The target is an RNA-binding protein from Hyphomicrobiales, possibly a single domain of it.

Target sequence: MANSRSCIVSRREMEKEALLRFVAGPDNRIYPDLKETLPGRGVWVEARRACVEQAVAKNLFARSLKAQVTAEEDLADTVGRLLADRAIQALALARKAGLVVTGFVKVDGTIRSNQASLLFHGSDAAQDGRRKLAQAITFVRKMGGDEVAVFDCWTSAEMGTALGLDAATHAAAMEGGATSALRRAVERWLAYEGKPAGNGPENGHAATAGKGGSGDLN

Starting nanobody, numbered sequentially along the chain: DVQLVESGGGLVQPGGSLRLSCAASGDTSSLFSMGWYRQAPGKQRELVATIIITGITHYADSVKGRFTISRDNAKNTVYLQMNSLRPEDTAVYYCNAAVALDSGPYEDYWGQGTLVTVSS

Folding the sequences together gives this model.
């Protein structure tokens, strides 16, 4: 009950984690409230760009609030920027917590020692590096290791900037609270934008499931 | 109730800069936004800039690119940095705070105003 709300677009009840809160301000504008900190009556929209765009296009905020409020045409873009900022900040926080390694050799070693929970490729990373790290993941999984979630949502330059470097072609995050928060922030951002989760090292090799995945050892 | 204390007004030459500040005190638990309005002689009071407590800002078209509103997260204090000032920016600048009532309207609180004069 406390964790469930109705989406004003679909009219379906959903867990709050799948929804975005919006609040009407004193200027009769609609504001996103990702941290759920704004006072006032909120309405909820499924956390996907298309749903926010539909709420704006069909004037659903005004209808749901029964009030003369307006949403800016770029509301969905504003939400996307806020989610992207939270995701990249979560990477920086995981680095500050000492949970992130960079560089191919360190990343490969961290994976092969079953210490990696997440793997990030630069979106501009070459297929050879991606394939070799996918091989490391497959090796560890066949030896009974844990799942590694794989993403390629940032360029090498973007990752580098967040990590205090000029560039980072690959990064791995080790298990911990900050890494769990990082995964949630990235997945929420990518789901909002309708982008694939980046599960695999692409076409060369599929990412293999960890603990909760299939037992696909031969 | 919310009390607003403004400062920073004065006389400045065209092209100059001023920084206004406004501190909110009292019952700020349901504060939604703060901002500045201005009223020039013979004109109606108009919005200059607002910032909501989550950091989203809005500006009047006439001040975009020249004025910047910001908020001190540790204090309920907002600042208006006014650059490239023009004679038409001459006005009394009023601080505003909007406080949410339960599910109803917002209650507005106003400062006394601070005079900004842009003149040679």

Every structure and outcome here comes from a computational prediction, and none from an experiment.

The first variant, L31F+I52F+I56T, comes out far behind the starting nanobody in the prediction. Before the swaps, Leu31 in the binder's CDR1 loop only grazes target Pro39. In CDR2, Ile52 rests against target Tyr31 and Leu38, and Ile56 against target Tyr31 and Pro32. The model cannot place the variant reliably, so there are no new contacts to read. A ring at 52 may crowd the site, while threonine at 56 offers less nonpolar surface.

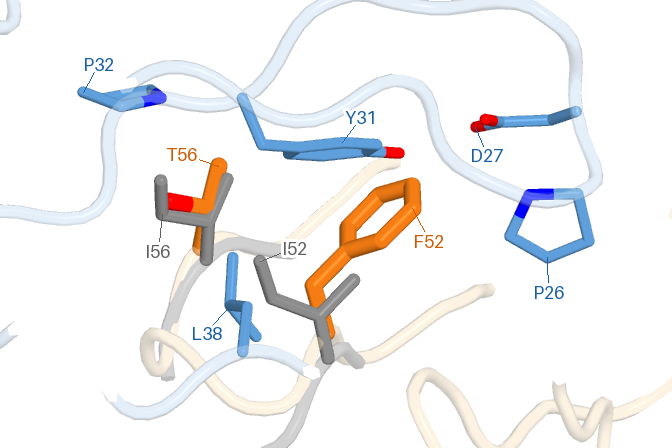
I52F and I56T overlaid on the earlier pose near target Tyr31, Pro32 and Leu38, with old side chains gray, new ones orange and target residues blue. Dashes in these pictures mark polar contacts in a single prediction; some don't hold up in repeat predictions, and the text doesn't count them.

With I52R+H58K, predicted affinity is far lower. The binder's His58, also in CDR2, lies against target Arg29 and Tyr31 and hydrogen-bonds to both. No dependable complex emerges after the swaps. One plausible cost is burying a charged arginine where isoleucine meets an aromatic ring and a leucine.

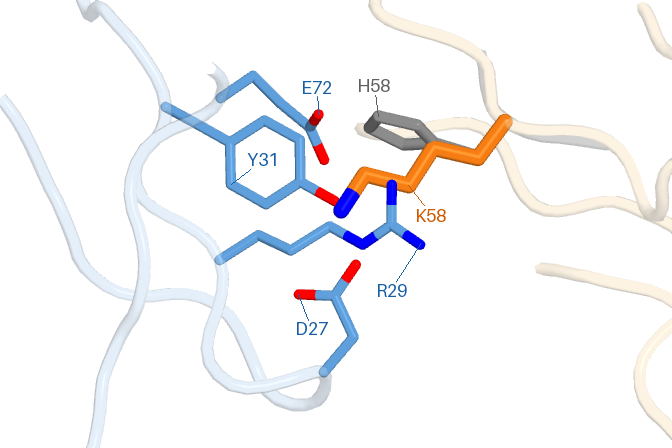
H58K overlaid on the earlier pose, with target Asp27, Arg29, Tyr31 and Glu72.

H58K+Y106F leaves predicted binding about the same, and the starting nanobody remains the running best. The new Lys58 sits near the like charge of target Arg29 but forms a salt bridge with target Glu72, which may compensate. In CDR3, Phe106 keeps the contact that Tyr106 makes with target Gly25 and Pro26, while giving up its hydrogen bond to the backbone of target Ala24. Since H58K is tolerated here, I52R looks the likelier cause of the previous drop.

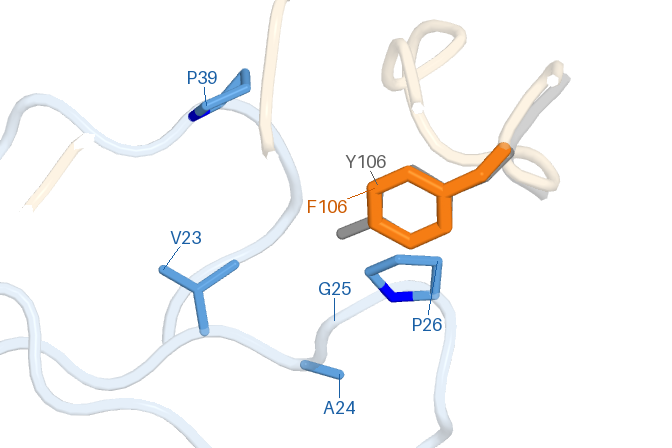
Y106F beside target Ala24, Gly25 and Pro26.

Predicted binding is stronger with I56F+A100L, which becomes the running best. Phe56 keeps isoleucine's contacts with target Tyr31 and Pro32 and also reaches Thr78 on a target helix. Leu100 in CDR3 meets target Pro39, as alanine does, and the binder's unchanged Phe32 gains a contact with target Ala24. Larger nonpolar side chains probably fill the interface better, though neither swap is tested alone.

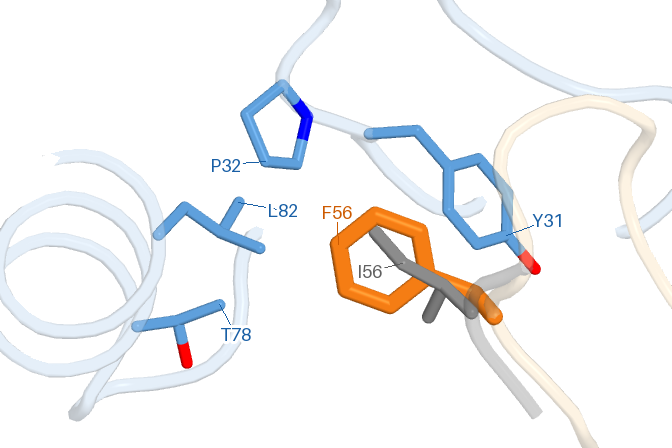
I56F with target Tyr31, Pro32, Thr78 and Leu82.

The variant F32V+Y106E is much less likely to bind, by the model. In the running best, Phe32 of CDR1 nestles among target Val23, Ala24, Gly25, Pro26, Tyr31, Leu38 and Pro39. The variant's placement is uncertain, but valine seems too small to span that pocket, and glutamate replaces the ring at 106 with a charge.

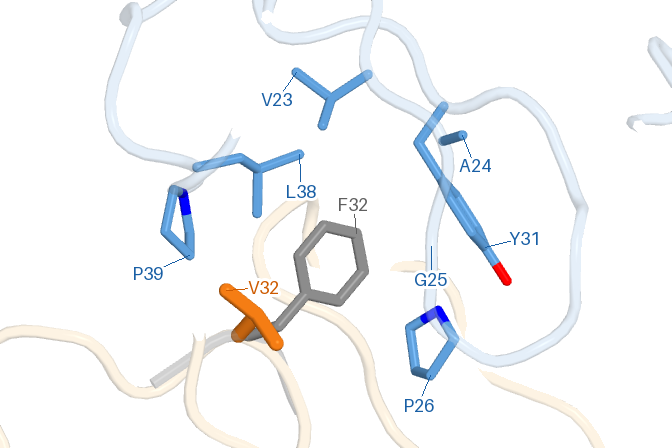
F32V overlaid on the earlier pose among target Val23 to Pro26, Tyr31, Leu38 and Pro39.

L31F+I52L+Y106N gives far weaker predicted binding. The model settles on no clear arrangement. Asparagine probably cannot cover target Gly25 and Pro26 as the flat ring of Tyr106 does. However, the altered branching at binder position 52 or the added bulk at 31 could also contribute.

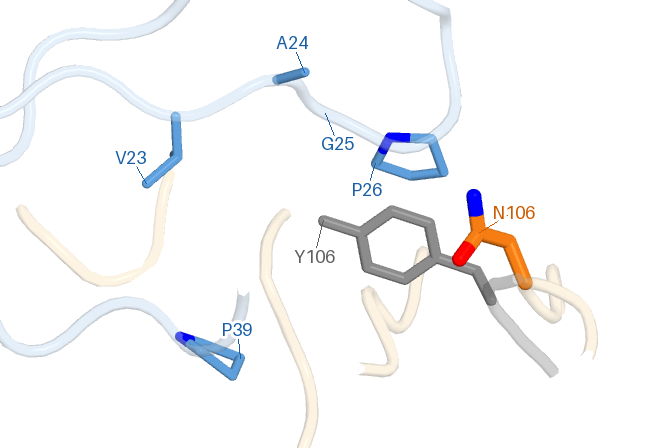
Y106N near target Ala24, Gly25 and Pro26.

T54S+F56Y falls far behind the running best in the prediction. Ser54 in CDR2 still touches target Leu38, as threonine does. Tyr56 stays against target Tyr31 and Thr78 but loses Pro32, and the binder's His58 loses its hydrogen bond to target Tyr31. The added hydroxyl may push the ring out of its preferred seat, although the methyl group removed at 54 could matter too.

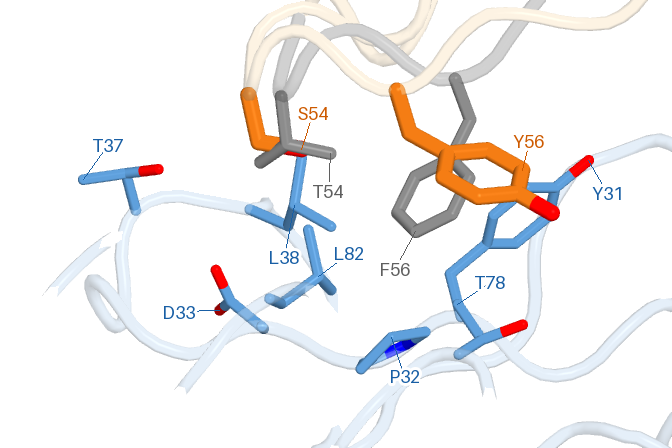
F56Y and T54S with target Tyr31, Pro32, Leu38 and Thr78.

For F32W+L100F, predicted affinity is much lower. Both swaps keep hydrophobic character while adding size, and both of the original side chains touch target Pro39. With no trustworthy structure for the variant, crowding is only an inference: tryptophan may be too large for the pocket that holds phenylalanine.

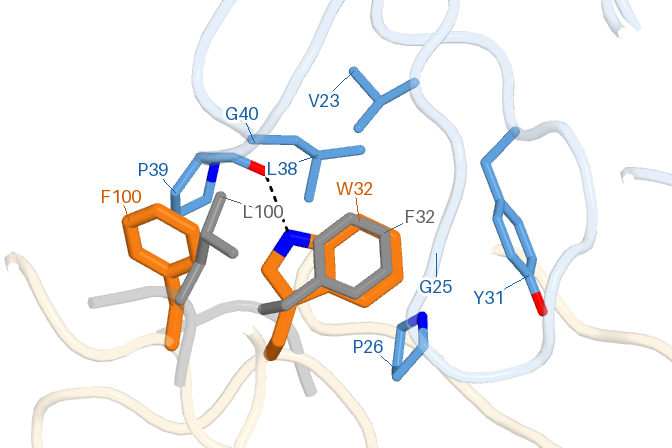
F32W and L100F near target Pro26, Tyr31, Leu38, Pro39 and Gly40.

By the model, L31W+A98M+Y106D is far less likely to bind. In the running best, Ala98 and Tyr106 of CDR3 both lean on target Pro26, while binder Leu31 is at the fringe of the interface. The new contacts cannot be read with any certainty. Methionine may need more room than alanine leaves, and aspartate would have to shed water to lie against a proline that offers nothing to its charge.

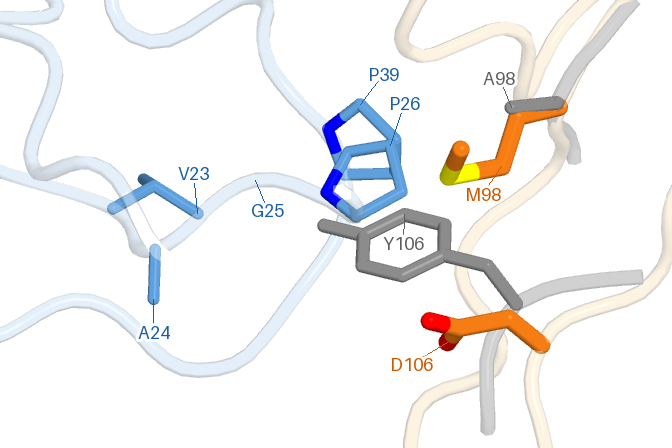
Y106D and A98M overlaid on the earlier pose beside target Ala24, Gly25 and Pro26.

Predicted binding is much weaker for F32Y+Y106K, and the model finds no convincing way to dock it. One swap puts a hydroxyl into the largely nonpolar pocket around binder Phe32, and the other trades the ring over target Gly25 and Pro26 for a flexible, charged chain. Charges of both signs at 106 have now appeared in variants that fall behind, though always with other swaps.

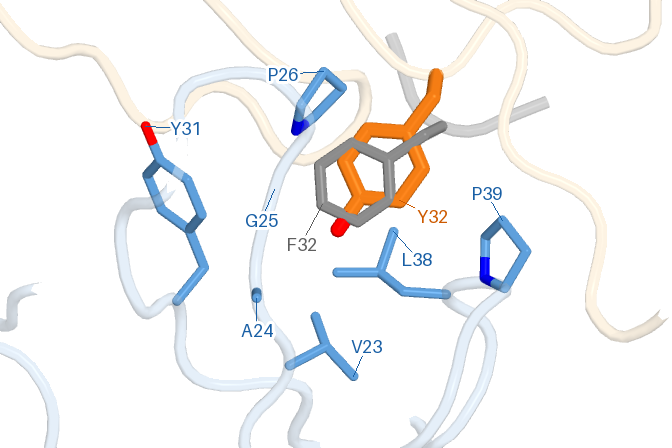
F32Y among target Val23 to Pro26, Tyr31, Leu38 and Pro39.

F56V+V99T+L100F has far lower predicted affinity. Its binding geometry is unresolved, so the old contacts are the only guide. Valine at 56 is probably too short to bridge target Tyr31, Pro32 and Thr78, and phenylalanine at 100 may fit against target Pro39 less easily than leucine. Val99 in CDR3 has no consistent contact with the target, so any effect there may come through the shape of the loop.

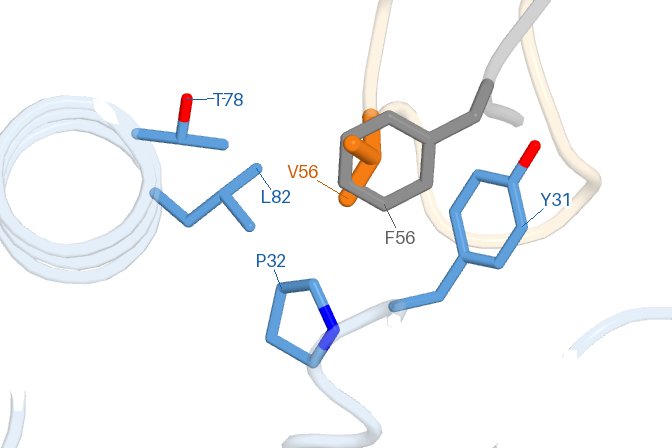
F56V with target Tyr31, Pro32, Thr78 and Leu82.

The prediction puts S30D+S33D+Y106G far behind. Ser30 and Ser33 of CDR1 only brush target Pro39 and Pro26, respectively, and the variant yields no reliable complex. The aspartates would bring negative charge next to nonpolar prolines. Glycine at 106 removes the ring altogether and may also loosen CDR3.

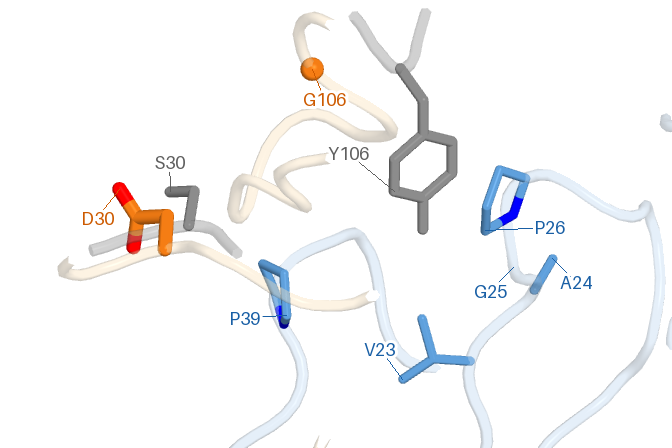
Y106G and S30D overlaid on the earlier pose near target Gly25, Pro26 and Pro39.

S33M+I52V+I53M comes out ahead in the prediction and becomes the running best, with Phe56 and Leu100 retained. Where serine only skims target Pro26, Met33 lies against both Pro26 and Tyr31. Val52 keeps isoleucine's contacts with target Tyr31 and Leu38. In contrast, Met53 in CDR2 has only a glancing contact with target Leu38, on which Ile53 rests, and binder His58 loses its hydrogen bond to target Tyr31. The extra nonpolar contact at 33 is the most visible gain, but the three swaps cannot be separated.

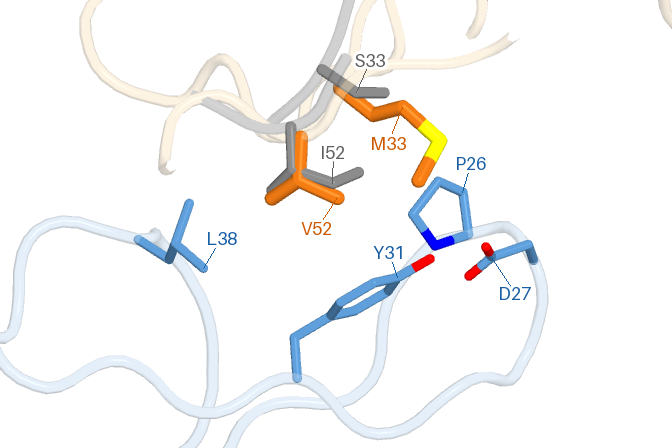
I52V and S33M with target Pro26, Asp27, Tyr31 and Leu38.

With S30G+F32Y, predicted binding is far weaker. Gly30, like serine, hardly meets target Pro39. Tyr32 keeps the pocket contacts of phenylalanine and adds hydrogen bonds to the backbone of target Val23, Ala24 and Gly25. Meanwhile, binder His58 gains packing and a hydrogen bond with target Tyr31 and loses its hydrogen bond to target Arg29. These contacts do not explain the drop. Burying the hydroxyl may cost more than its bonds repay, or glycine may make CDR1 too flexible.

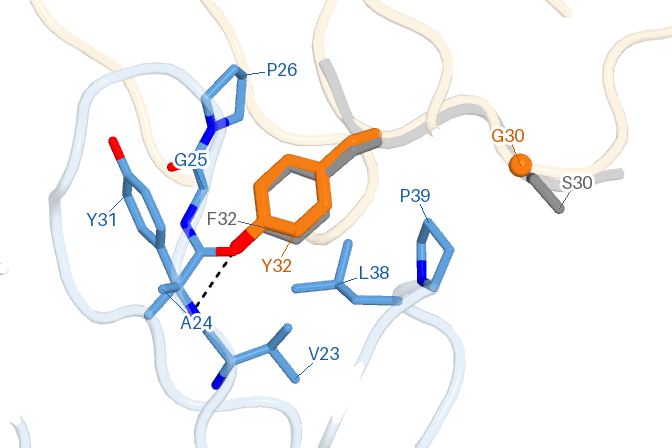
F32Y and S30G with target Val23 to Pro26, Tyr31, Leu38 and Pro39.

F56Y+L100Y lowers predicted affinity by a wide margin. Tyr100 touches target Gly40 as well as Pro39, but Tyr56 again loses target Pro32, and binder Phe32 loses target Ala24. Both variants with Tyr56 give up the same contact and fall far behind, which suggests that this site prefers a ring without a hydroxyl.

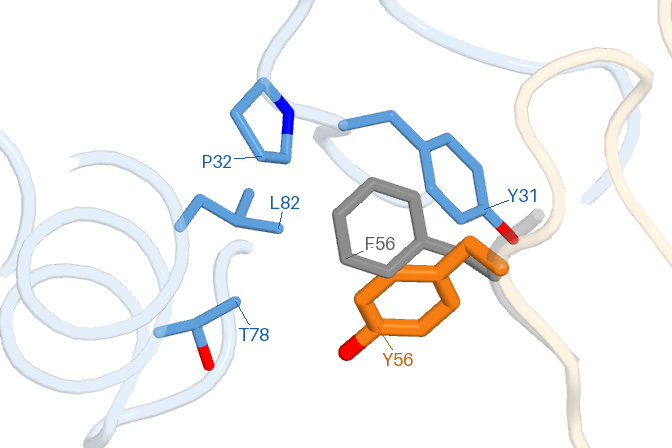
F56Y with target Tyr31, Pro32, Thr78 and Leu82.

Predicted affinity is higher for T54N+D108H, and both swaps join the running best. Asn54 keeps threonine's contact with target Leu38 and adds a hydrogen bond to the backbone of target Pro32, plausibly because its amide reaches farther than the hydroxyl. In CDR3, Asp108 has no lasting contact with the target, and His108 just grazes target Pro26. The new hydrogen bond is an appealing explanation, although removing the negative charge at 108 may also help.

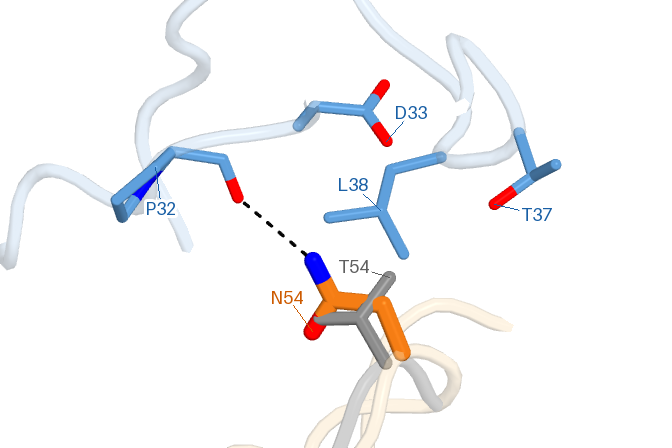
T54N with target Pro32, Asp33, Thr37 and Leu38.

The model rates V52Y+N54T as much less likely to bind and gives it no definite position on the target. Returning to threonine presumably forfeits the hydrogen bond to target Pro32, but earlier running bests dock with Thr54. Suspicion therefore falls more on Tyr52, which may be too bulky for valine's place against target Tyr31 and Leu38.

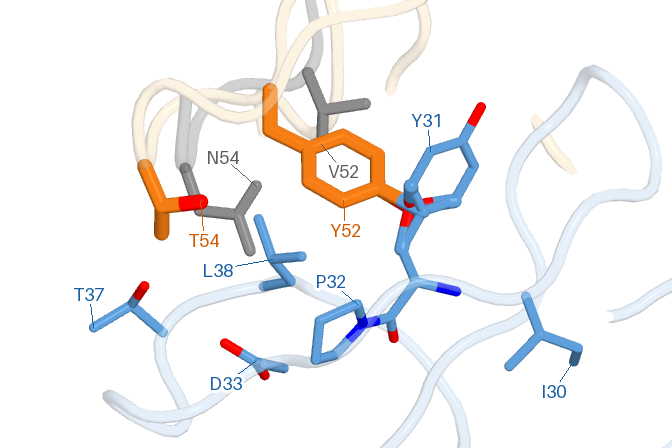
V52Y and N54T near target Tyr31, Pro32, Asp33 and Leu38.

F32Y+Y106F comes out behind in the prediction. Tyr32 again fills the pocket and hydrogen-bonds to the backbone of target Val23, Ala24 and Gly25. Phe106 still covers target Gly25 and Pro26 but lacks the hydrogen bond to Ala24. Because Y106F is tolerated alongside H58K, while every variant with Tyr32 falls behind, the buried hydroxyl at 32 is the likelier cost. More hydrogen bonds need not mean stronger predicted binding.

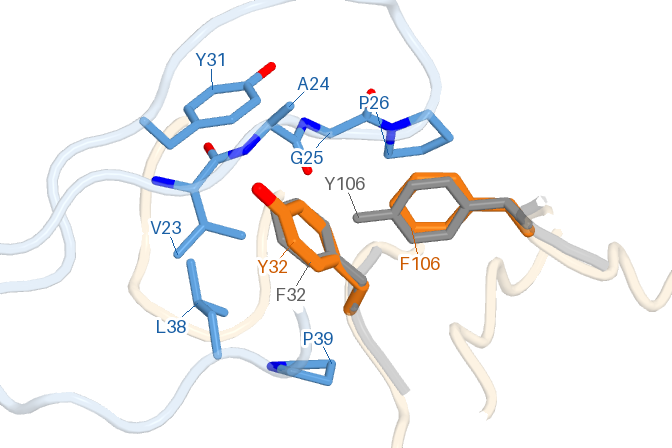
F32Y and Y106F among target Val23 to Pro26, Tyr31, Leu38 and Pro39.

The overall best design carries S33M+I52V+I53M+T54N+I56F+A100L+D108H. Its predicted binding is far stronger than that of the starting nanobody, and the model is confident of its interface.

Final sequence: DVQLVESGGGLVQPGGSLRLSCAASGDTSSLFMMGWYRQAPGKQRELVATIVMNGFTHYADSVKGRFTISRDNAKNTVYLQMNSLRPEDTAVYYCNAAVLLDSGPYEHYWGQGTLVTVSS

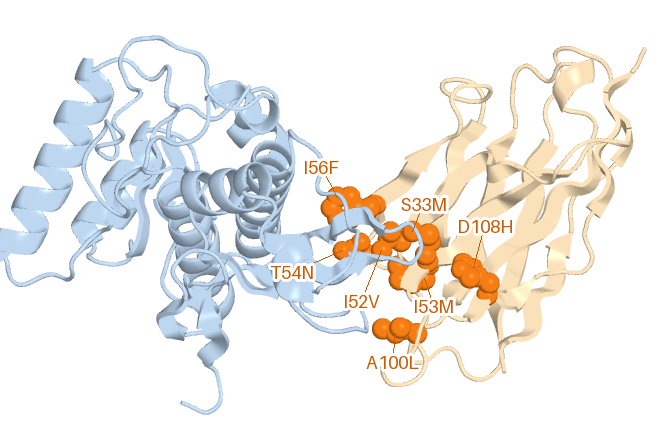
The whole final complex, with the target pale blue, the binder pale orange and the side chains that differ from the start as orange spheres.

For this target, the predictions favor closely fitted, mostly nonpolar side chains over target Val23 to Pro26, Tyr31, Pro32, Leu38 and Pro39. Three binder rings appear to carry the interface: phenylalanine at 32 in the central pocket, phenylalanine at 56 across target Tyr31, Pro32 and Thr78, and tyrosine at 106 over target Gly25 and Pro26, where the ring seems to matter more than the hydroxyl.

Around these, the favored binder has methionine at 33, a compact valine or isoleucine at 52, a small alanine at 98 and leucine at 100. Polar side chains suit position 54, where asparagine reaches the target backbone, and position 58, where histidine lies against target Arg29 and Tyr31 and lysine is also tolerated.

The predictions argue against shrinking, enlarging or adding a hydroxyl to binder Phe32, against a ring or a charge at 52, against tyrosine or a small side chain at 56, against an aromatic ring at 100, and against losing the ring at 106. Each of these preferences is inferred from swaps made in combination.